# Designing a minibinder against a RES domain-containing protein from Gemmatimonadota

The target is a RES domain-containing protein from Gemmatimonadota, and the binder is a minibinder.

Target sequence: MLAWRVCKARYPAYDGTGAMLWGARWNSPGHPIIYATDSFAGAILELLAHSARPRTLPREPHHGIEIEIPDDLIEVVDPAAVPGWEGKASRSARAFGDAWLAEQRSAVLLVPALPCRPVGRNVLINPAHPDAERISPGPPFPVPWDERLF

Starting design: GDFDFDFEDDEDFDYDYDRQKVLIAYLVLKYKENGKLSEDDKAEFVEVVEDVSGIELETDEELEERVKFMVSYALNNPNGKKYFDLYEKYR

This is the structural model for those sequences.
């Protein structure tokens, strides 16, 4: 499958440091995890939803990457199996992701994406998984901003 | 809180990421100095965690675990010096 991640152009896009330092919906701090999306439009929407400065054109250039993932590396999460995953405390989602990391069940976890409901997914990549070497991040490409988004 | 730095004139300063690193360095220094964080510093840390991660911290235990992780990371990471260099530059 294909996945996408967008970030400020001065930082690597294939990087899990933010999730490691701060945690995220599906993980506690302590492990690098790359949070990508199942569509490029979803990557843009995630960035807008997390913006500290809503309705403000970004000051710096951004870049994106396309990530090619062999389908046999992917565990798919049914949202019905993780009740309460949408919540701000997200204890059920975090517990699920922490178990996935500790058990090393798969290199990739396909989870629902809150701003992309009901169809869009986040693609979580564990770079420490033995099979992660089979994942192919592509070269960065510039991301133009449409001013009407702001 | 005391996490209130002026960054207006620095084109190289990444407000979202460099602010996070400056906060980590500040918390490490306060934790080393006092063995704990003040209630004001805790409130600022919780706010930043929630803004960055989108996750609400529900208990003091969760907050303390994250602070201890951040302090340990800053002290033991090969790039940890960069956090203190940014703090000194923008404090």
């Amino acid at each position: 499958m294909l996945a996408w991640r967008v970030c400020k152009a001065r930082y690597p896009a294939y990087d899990g440091t933010g999730a490691m330092l701060w945690g995220a919906r599906w993980n506690s701090p302590g492990h690098p995890i790359i949070y990508a999306t199942d569509s490029f439009a979803g990557a843009i929407l995630e960035l807008l939803a997390h913006s500290a400065r809503p309705r403000t054109l970004p000051r710096e250039p951004h870049h994106g990457i396309e990530i090619e993932i062999p389908d046999d590396l992917i565990e798919v999460v049914d949202p019905a199996a993780v009740p309460g995953w949408e919540g701000k405390a997200s204890r059920s989602a975090r517990a699920f992701g922490d178990a996935w990391l500790a058990e090393q069940r798969s290199a990739v976890l396909l989870v629902p994406a809150l701003p992309c409901r009901p169809v869009g997914r986040n693609v979580l990549i564990n770079p420490a998984h033995p099979d992660a070497e089979r994942i192919s991040p592509g070269p960065p490409f510039p991301v133009p901003w449409d001013e009407r988004l702001f | 809180g005391d996490f209130d730095f002026d960054f207006e004139d620095d084109e190289d300063f990444d407000y979202d990421y460099d602010r996070q690193k400056v906060l980590i360095a500040y918390l490490v220094l306060k934790y080393k100095e006092n063995g704990k964080l003040s209630e004001d510093d805790k409130a600022e840390f919780v706010e930043v965690v929630e803004d960055v991660s989108g996750i609400e911290l529900e208990t003091d235990e969760e907050l303390e675990e994250r602070v201890k992780f951040m302090v340990s990371y800053a002290l033991n990471n090969p790039n940890g010096k960069k956090y203190f260099d940014l703090y000194e530059k923008y404090r």

Every structure and outcome below is a computational prediction; none of it has been measured in an assay.

## Helix 3 and the loop leading into it

The first variant carries three mutations: Val52Ile, Glu56Asp and Phe69Val. In the starting design, Val52 on helix 2 packs against the target's Trp22. Glu56, in the next loop, packs on the target's Lys88 and pairs with it backbone to backbone. Phe69 on helix 3 lies against the target's Met20, Leu21, Pro29 and Gly30. Predicted affinity is far lower, so the starting design remains the current lead. The model finds no placement it trusts, so the new contacts can't be read. Val69 is much smaller than Phe and may fill that site poorly, but the three changes can't be separated.

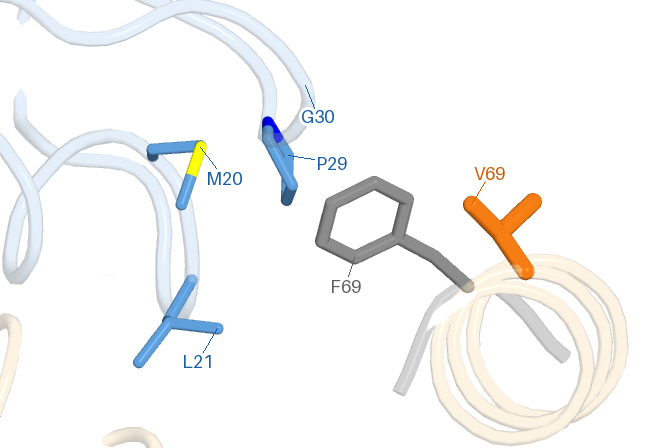
Close-up of Phe69Val laid onto the earlier design's pose, with the old side chain gray, the new one orange, and the target's Met20, Leu21, Pro29 and Gly30 blue. In every panel, a dashed line is a polar contact in that particular model; the text goes by what most predictions agree on, which may be fewer bonds.

Next comes a single mutation, Glu62Ser. Glu62 sits on helix 3 and forms salt bridges with the target's Arg91 and Arg94. Losing it costs a great deal: predicted affinity is far lower, and the current lead is unchanged. The variant's pose is too uncertain to show what Ser62 touches. The likely reason is charge, since serine has none to offer two arginines.

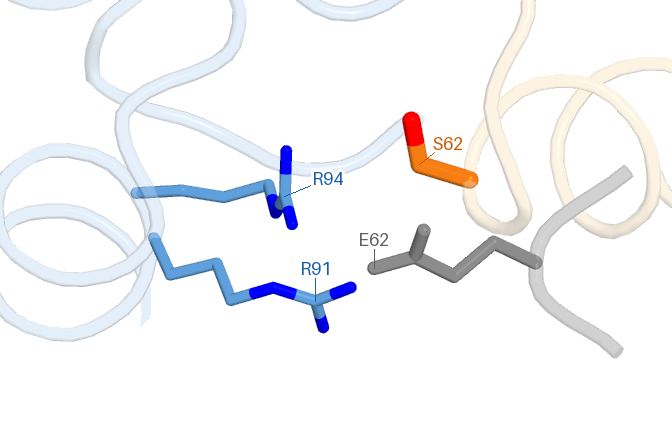
Close-up of Glu62Ser, with the target's Arg91 and Arg94.

## Helix 1 over Trp22, and Phe69

Gln20Met is also a single mutation. Gln20, on helix 1, both packs on the target's Trp22 and hydrogen-bonds to it. With Met20 in the binder, predicted affinity is lower, and the current lead stays. The new side chain still packs on Trp22, but the hydrogen bond is gone, which probably explains at least part of the loss.

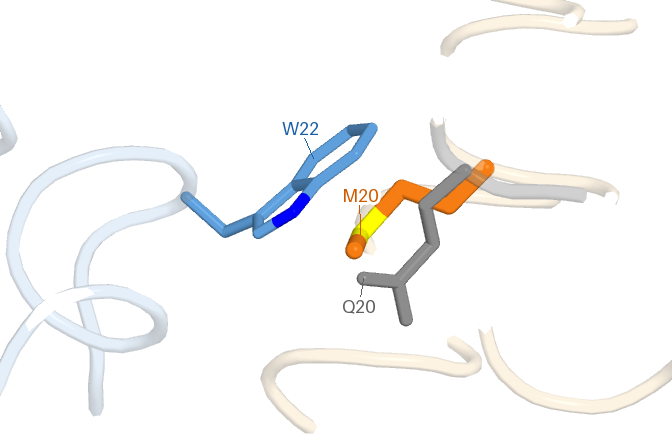
Close-up of Gln20Met, with the target's Trp22.

Another variant combines Tyr26Arg, Lys36Ser and Phe69Leu. Neither Tyr26 on helix 1 nor Lys36 in a loop has a steady contact with the target, while Phe69 covers Met20, Leu21, Pro29 and Gly30. Predicted affinity drops far below the current lead, which is kept. No reliable pose emerges. Leucine is greasy but lacks phenylalanine's flat ring, so weaker packing is plausible; the other two mutations could share the blame.

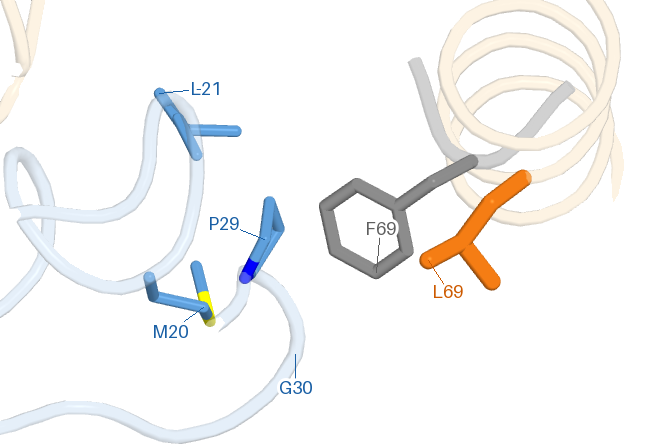
Close-up of Phe69Leu laid onto the earlier design's pose, with the target's Met20, Leu21, Pro29 and Gly30.

## The Ile55 loop and Gln20

Ile55Asp changes the loop between helices 2 and 3, where Ile55 packs on the target's Ala24 and Arg25. The result is a far lower predicted affinity, and the current lead holds. The whole pose shifts. Asp55 now forms a salt bridge with the target's Arg94, and the binder's Asp18 gains one with Arg10, but Asp14 gives up its own bond to Arg10 and its hydrogen bond to Tyr11. A new salt bridge evidently doesn't compensate here, perhaps because a charged group replaces a greasy one that suited this spot.

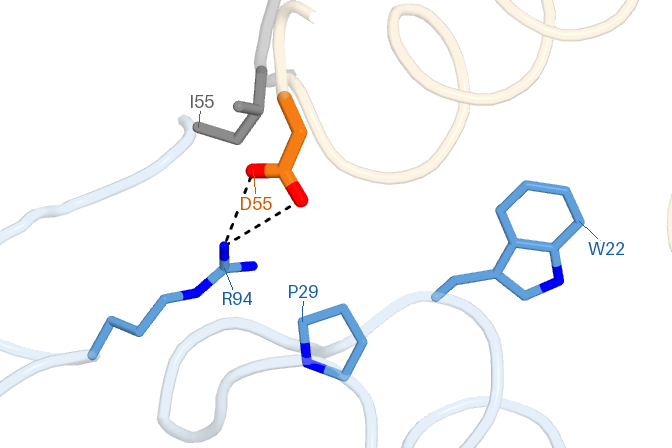
Close-up of Ile55Asp with the old binder laid onto the new pose, showing the target's Trp22, Pro29 and Arg94.

Gln20Leu returns to the helix 1 residue that packs on and hydrogen-bonds to Trp22. This time predicted affinity is far lower, and the current lead stands. As with methionine, Leu20 keeps the packing and loses the hydrogen bond, so the missing polar contact is again the likely reason. The contacts don't explain why leucine fares worse than methionine.

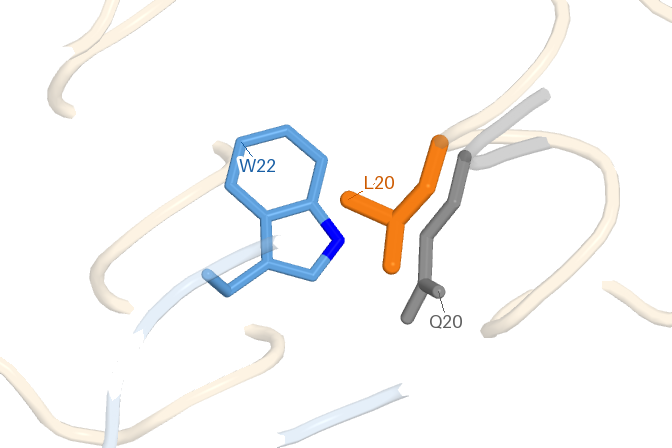
Close-up of Gln20Leu, with the target's Trp22.

Then three mutations together: Gln20Glu, Phe45Tyr and Glu58Lys. Gln20 has its usual role at Trp22, Phe45 on helix 2 only grazes that same tryptophan, and Glu58, in the loop before helix 3, packs on the target's Ala89 and Arg91 and forms a salt bridge with Arg91. Predicted affinity is far lower; the current lead doesn't change. The model can't place this variant with any certainty. Lys58 would set a positive charge near Arg91, a probable source of repulsion, though no single mutation can be held responsible.

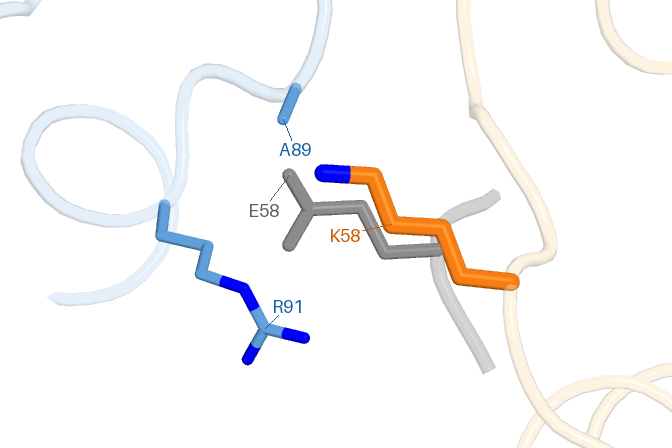
Close-up of Glu58Lys laid onto the earlier design's pose, with the target's Ala89 and Arg91.

## The acidic loop and the faces of helix 3

Asp14Gln is paired with Thr59Gln. Asp14 belongs to the acidic loop before helix 1: it forms salt bridges with the target's Lys8 and Arg10 and hydrogen-bonds to Tyr11, although it also sits near the like-charged Glu60. Thr59 makes only marginal contact with Arg91. Predicted affinity falls far below that of the current lead, which is retained, and the pose is unreliable. Glutamine is neutral and can't replace the salt bridges, a possible reason, but Thr59Gln clouds the reading.

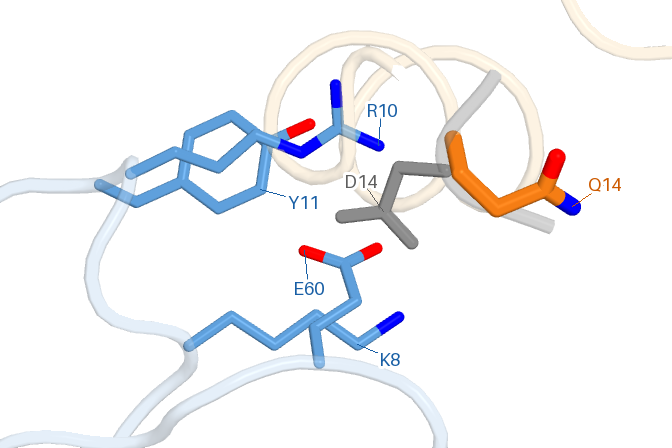
Close-up of Asp14Gln laid onto the earlier design's pose, with the target's Lys8, Arg10, Tyr11 and Glu60.

The following variant has Gln20Pro, Arg66Tyr and Phe69Leu. Besides Gln20 and Phe69, already described, it alters Arg66 on helix 3, whose side chain hydrogen-bonds to the backbone of Trp22 and packs on Pro29, despite lying near the like-charged Arg94. Here too predicted affinity is far lower, with no dependable pose, and the current lead remains. Proline tends to disrupt helices, so Pro20 may damage the binder itself; the share of each mutation is unknown.

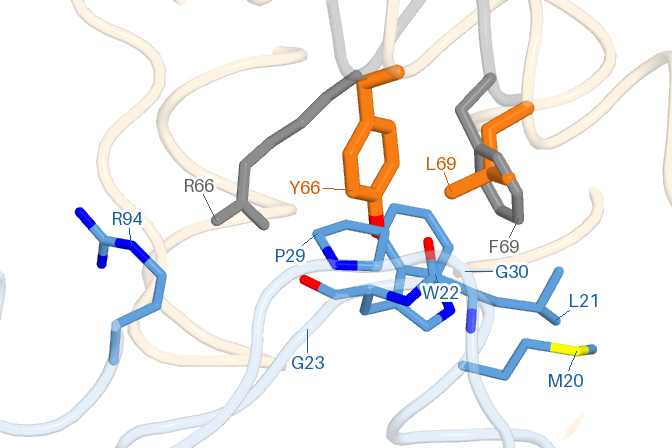
Close-up of Phe69Leu and Arg66Tyr laid onto the earlier design's pose, with the target's Met20, Leu21, Trp22, Gly23, Pro29, Gly30 and Arg94.

Val49Ala, Glu62Arg and Tyr73Phe come as another set. Val49 on helix 2 packs on Trp22, Glu62 bridges to Arg91 and Arg94, and Tyr73 on helix 3 packs on Met20 and Leu21. Predicted affinity is once more far lower, no trustworthy pose appears, and the current lead is still the starting design. Arg62 would face two arginines with a third positive charge, which likely hurts, but the other two mutations may contribute.

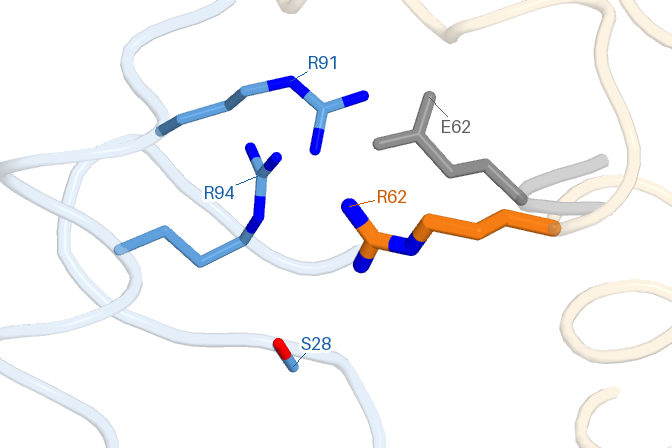
Close-up of Glu62Arg laid onto the earlier design's pose, with the target's Ser28, Arg91 and Arg94.

## The start of helix 1 and the middle of helix 3

Tyr17Glu and Lys36Ser are made together. Tyr17, at the start of helix 1, packs on the target's Tyr11; Lys36 has no steady contact. Predicted affinity is higher, and this variant becomes the current lead, carrying both mutations forward. Glu17 still packs on Tyr11, Ser36 touches nothing, and Asp14 loses its salt bridge with Arg10. The contacts show no clear gain. An extra negative charge near the basic Lys8 and Arg10 may help, but Lys36Ser isn't ruled out as a contributor.

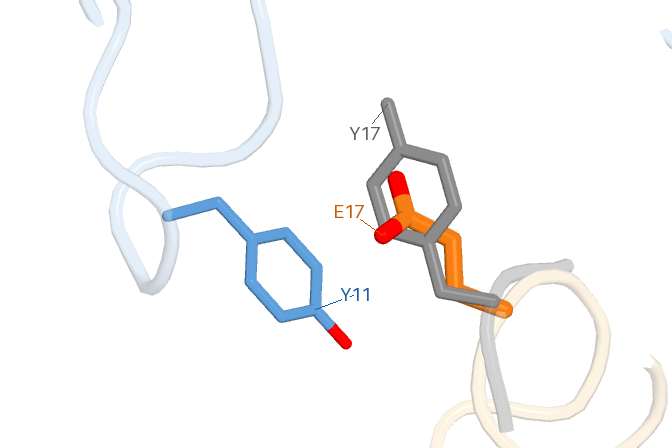
Close-up of Tyr17Glu, with the target's Tyr11.

On this new lead, Met70Tyr alters a helix 3 residue that packs on the target's Leu21 and Trp22. Predicted affinity is lower, so the mutation is dropped. Tyr70 keeps both contacts and even adds a hydrogen bond to the backbone of Leu21, while salt bridges appear from Asp14 to Arg10 and from Glu50 to Lys88. Against that, Phe69 no longer packs on Met20. The bulkier ring may crowd its neighbor, though the contacts alone don't settle it.

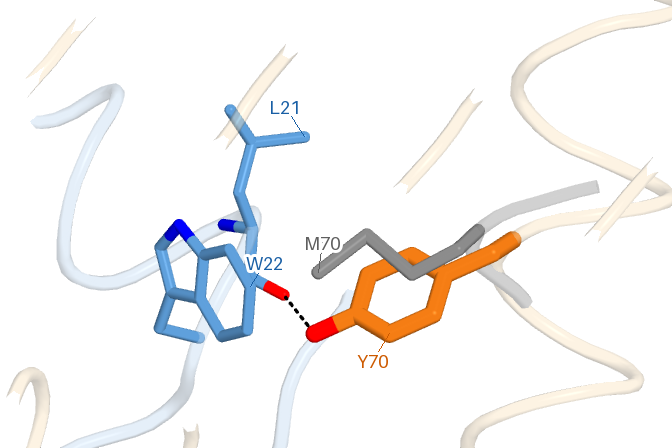
Close-up of Met70Tyr, with the target's Leu21 and Trp22.

## Helix 1, Phe69 and the acidic loop

Leu23Phe sits on helix 1, at a position with no steady target contact. Predicted affinity is higher, and Phe23 joins the current lead. The new ring just reaches the target's Trp22, and Ile55 now packs on Ala24 as well, while Met70 lets go of Leu21. A larger aromatic side chain extending toward Trp22 is a reasonable explanation, if a modest one given how light the contact is.

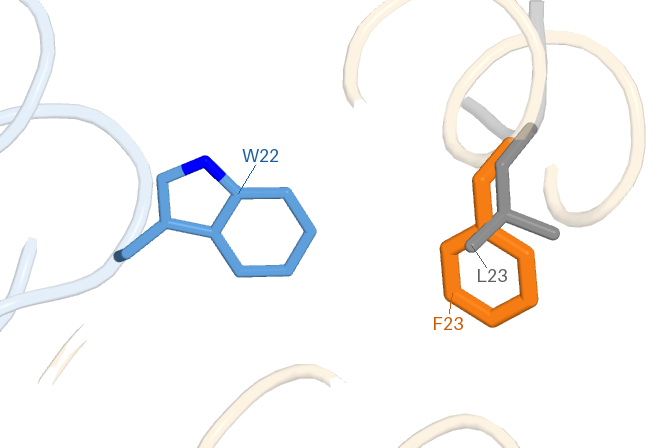
Close-up of Leu23Phe, with the target's Trp22.

Phe69Trp swaps one aromatic for a larger one against Met20, Leu21, Pro29 and Gly30. Predicted affinity is essentially unchanged, and the current lead keeps Phe69. Trp69 packs on the same four residues, and Ile24 additionally meets Leu21. Both side chains are broad, greasy and aromatic, which probably explains the tie.

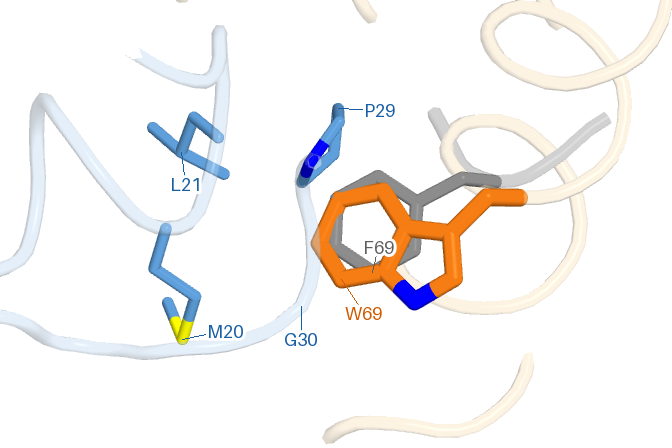
Close-up of Phe69Trp, with the target's Met20, Leu21, Pro29 and Gly30.

Asp14Lys, Met70Leu and Asn79Glu form the next variant. In the current lead, Asp14 bridges to Lys8 and Arg10 and hydrogen-bonds to Tyr11, Met70 packs on Trp22, and Asn79 on helix 4 has no steady contact. Predicted affinity is higher, and all three mutations are carried forward. Lys14 now packs on the target's His50, Leu70 reaches both Leu21 and Trp22, and Glu79 still touches nothing. Nearby, Glu11 takes up a salt bridge with Lys8 and Tyr15 packs on Leu47, while Asp16 loses its bond to Lys8. Other acids in the loop may cover for Asp14, but the gain can't be assigned to one mutation.

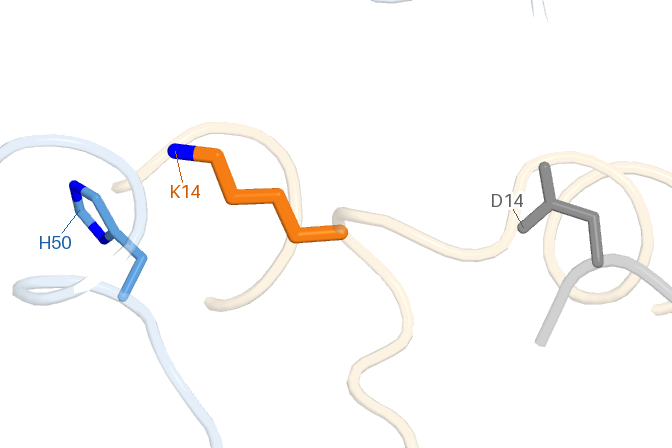
Close-up of Asp14Lys with the old binder laid onto the new pose, showing the target's His50.

That variant is the overall best, with a predicted affinity far higher than the starting design's. It combines Asp14Lys, Tyr17Glu, Leu23Phe, Lys36Ser, Met70Leu and Asn79Glu.

Final design: GDFDFDFEDDEDFKYDEDRQKVFIAYLVLKYKENGSLSEDDKAEFVEVVEDVSGIELETDEELEERVKFLVSYALNNPEGKKYFDLYEKYR

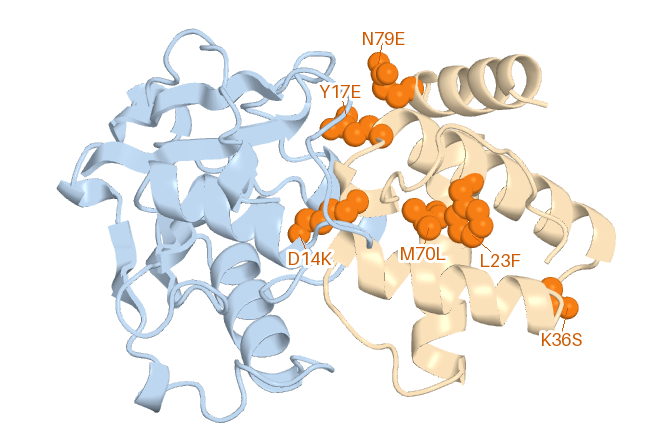
The whole final complex, with the target pale blue, the binder pale orange, and the side chains that differ from the start shown as orange spheres.

## What this target wants from a binder

The predictions favor a binder that surrounds the target's Trp22. Position 20 does best with glutamine, which can pack and hydrogen-bond at once; methionine and leucine keep only the packing and fare worse. Phe23 helps from the same helix, and the valines of helix 2 supply greasy contact, though their replacements were never tested alone.

Beside it, Met20 and Leu21 favor a broad aromatic at position 69. Phe and Trp are equivalent there, while Val and Leu appear only in losing combinations. At position 70, tyrosine is worse than methionine, and leucine is acceptable within a winning set. Ile55 should stay greasy, since aspartate there is costly.

Arg91 and Arg94 call for negative charge. Glu62 is the clearest case, because removing its charge alone is very damaging; keeping Glu58 acidic also looks prudent, on less certain evidence.

Near Lys8, Arg10 and Tyr11, an acidic loop and Glu17 fit well, but position 14 itself need not be acidic: lysine works there in the final design, beside His50, when other acids serve the basic residues. The main things to avoid are positive charge facing Arg91 and Arg94, loss of the hydrogen bond to Trp22, and charge in the greasy spot at Ile55.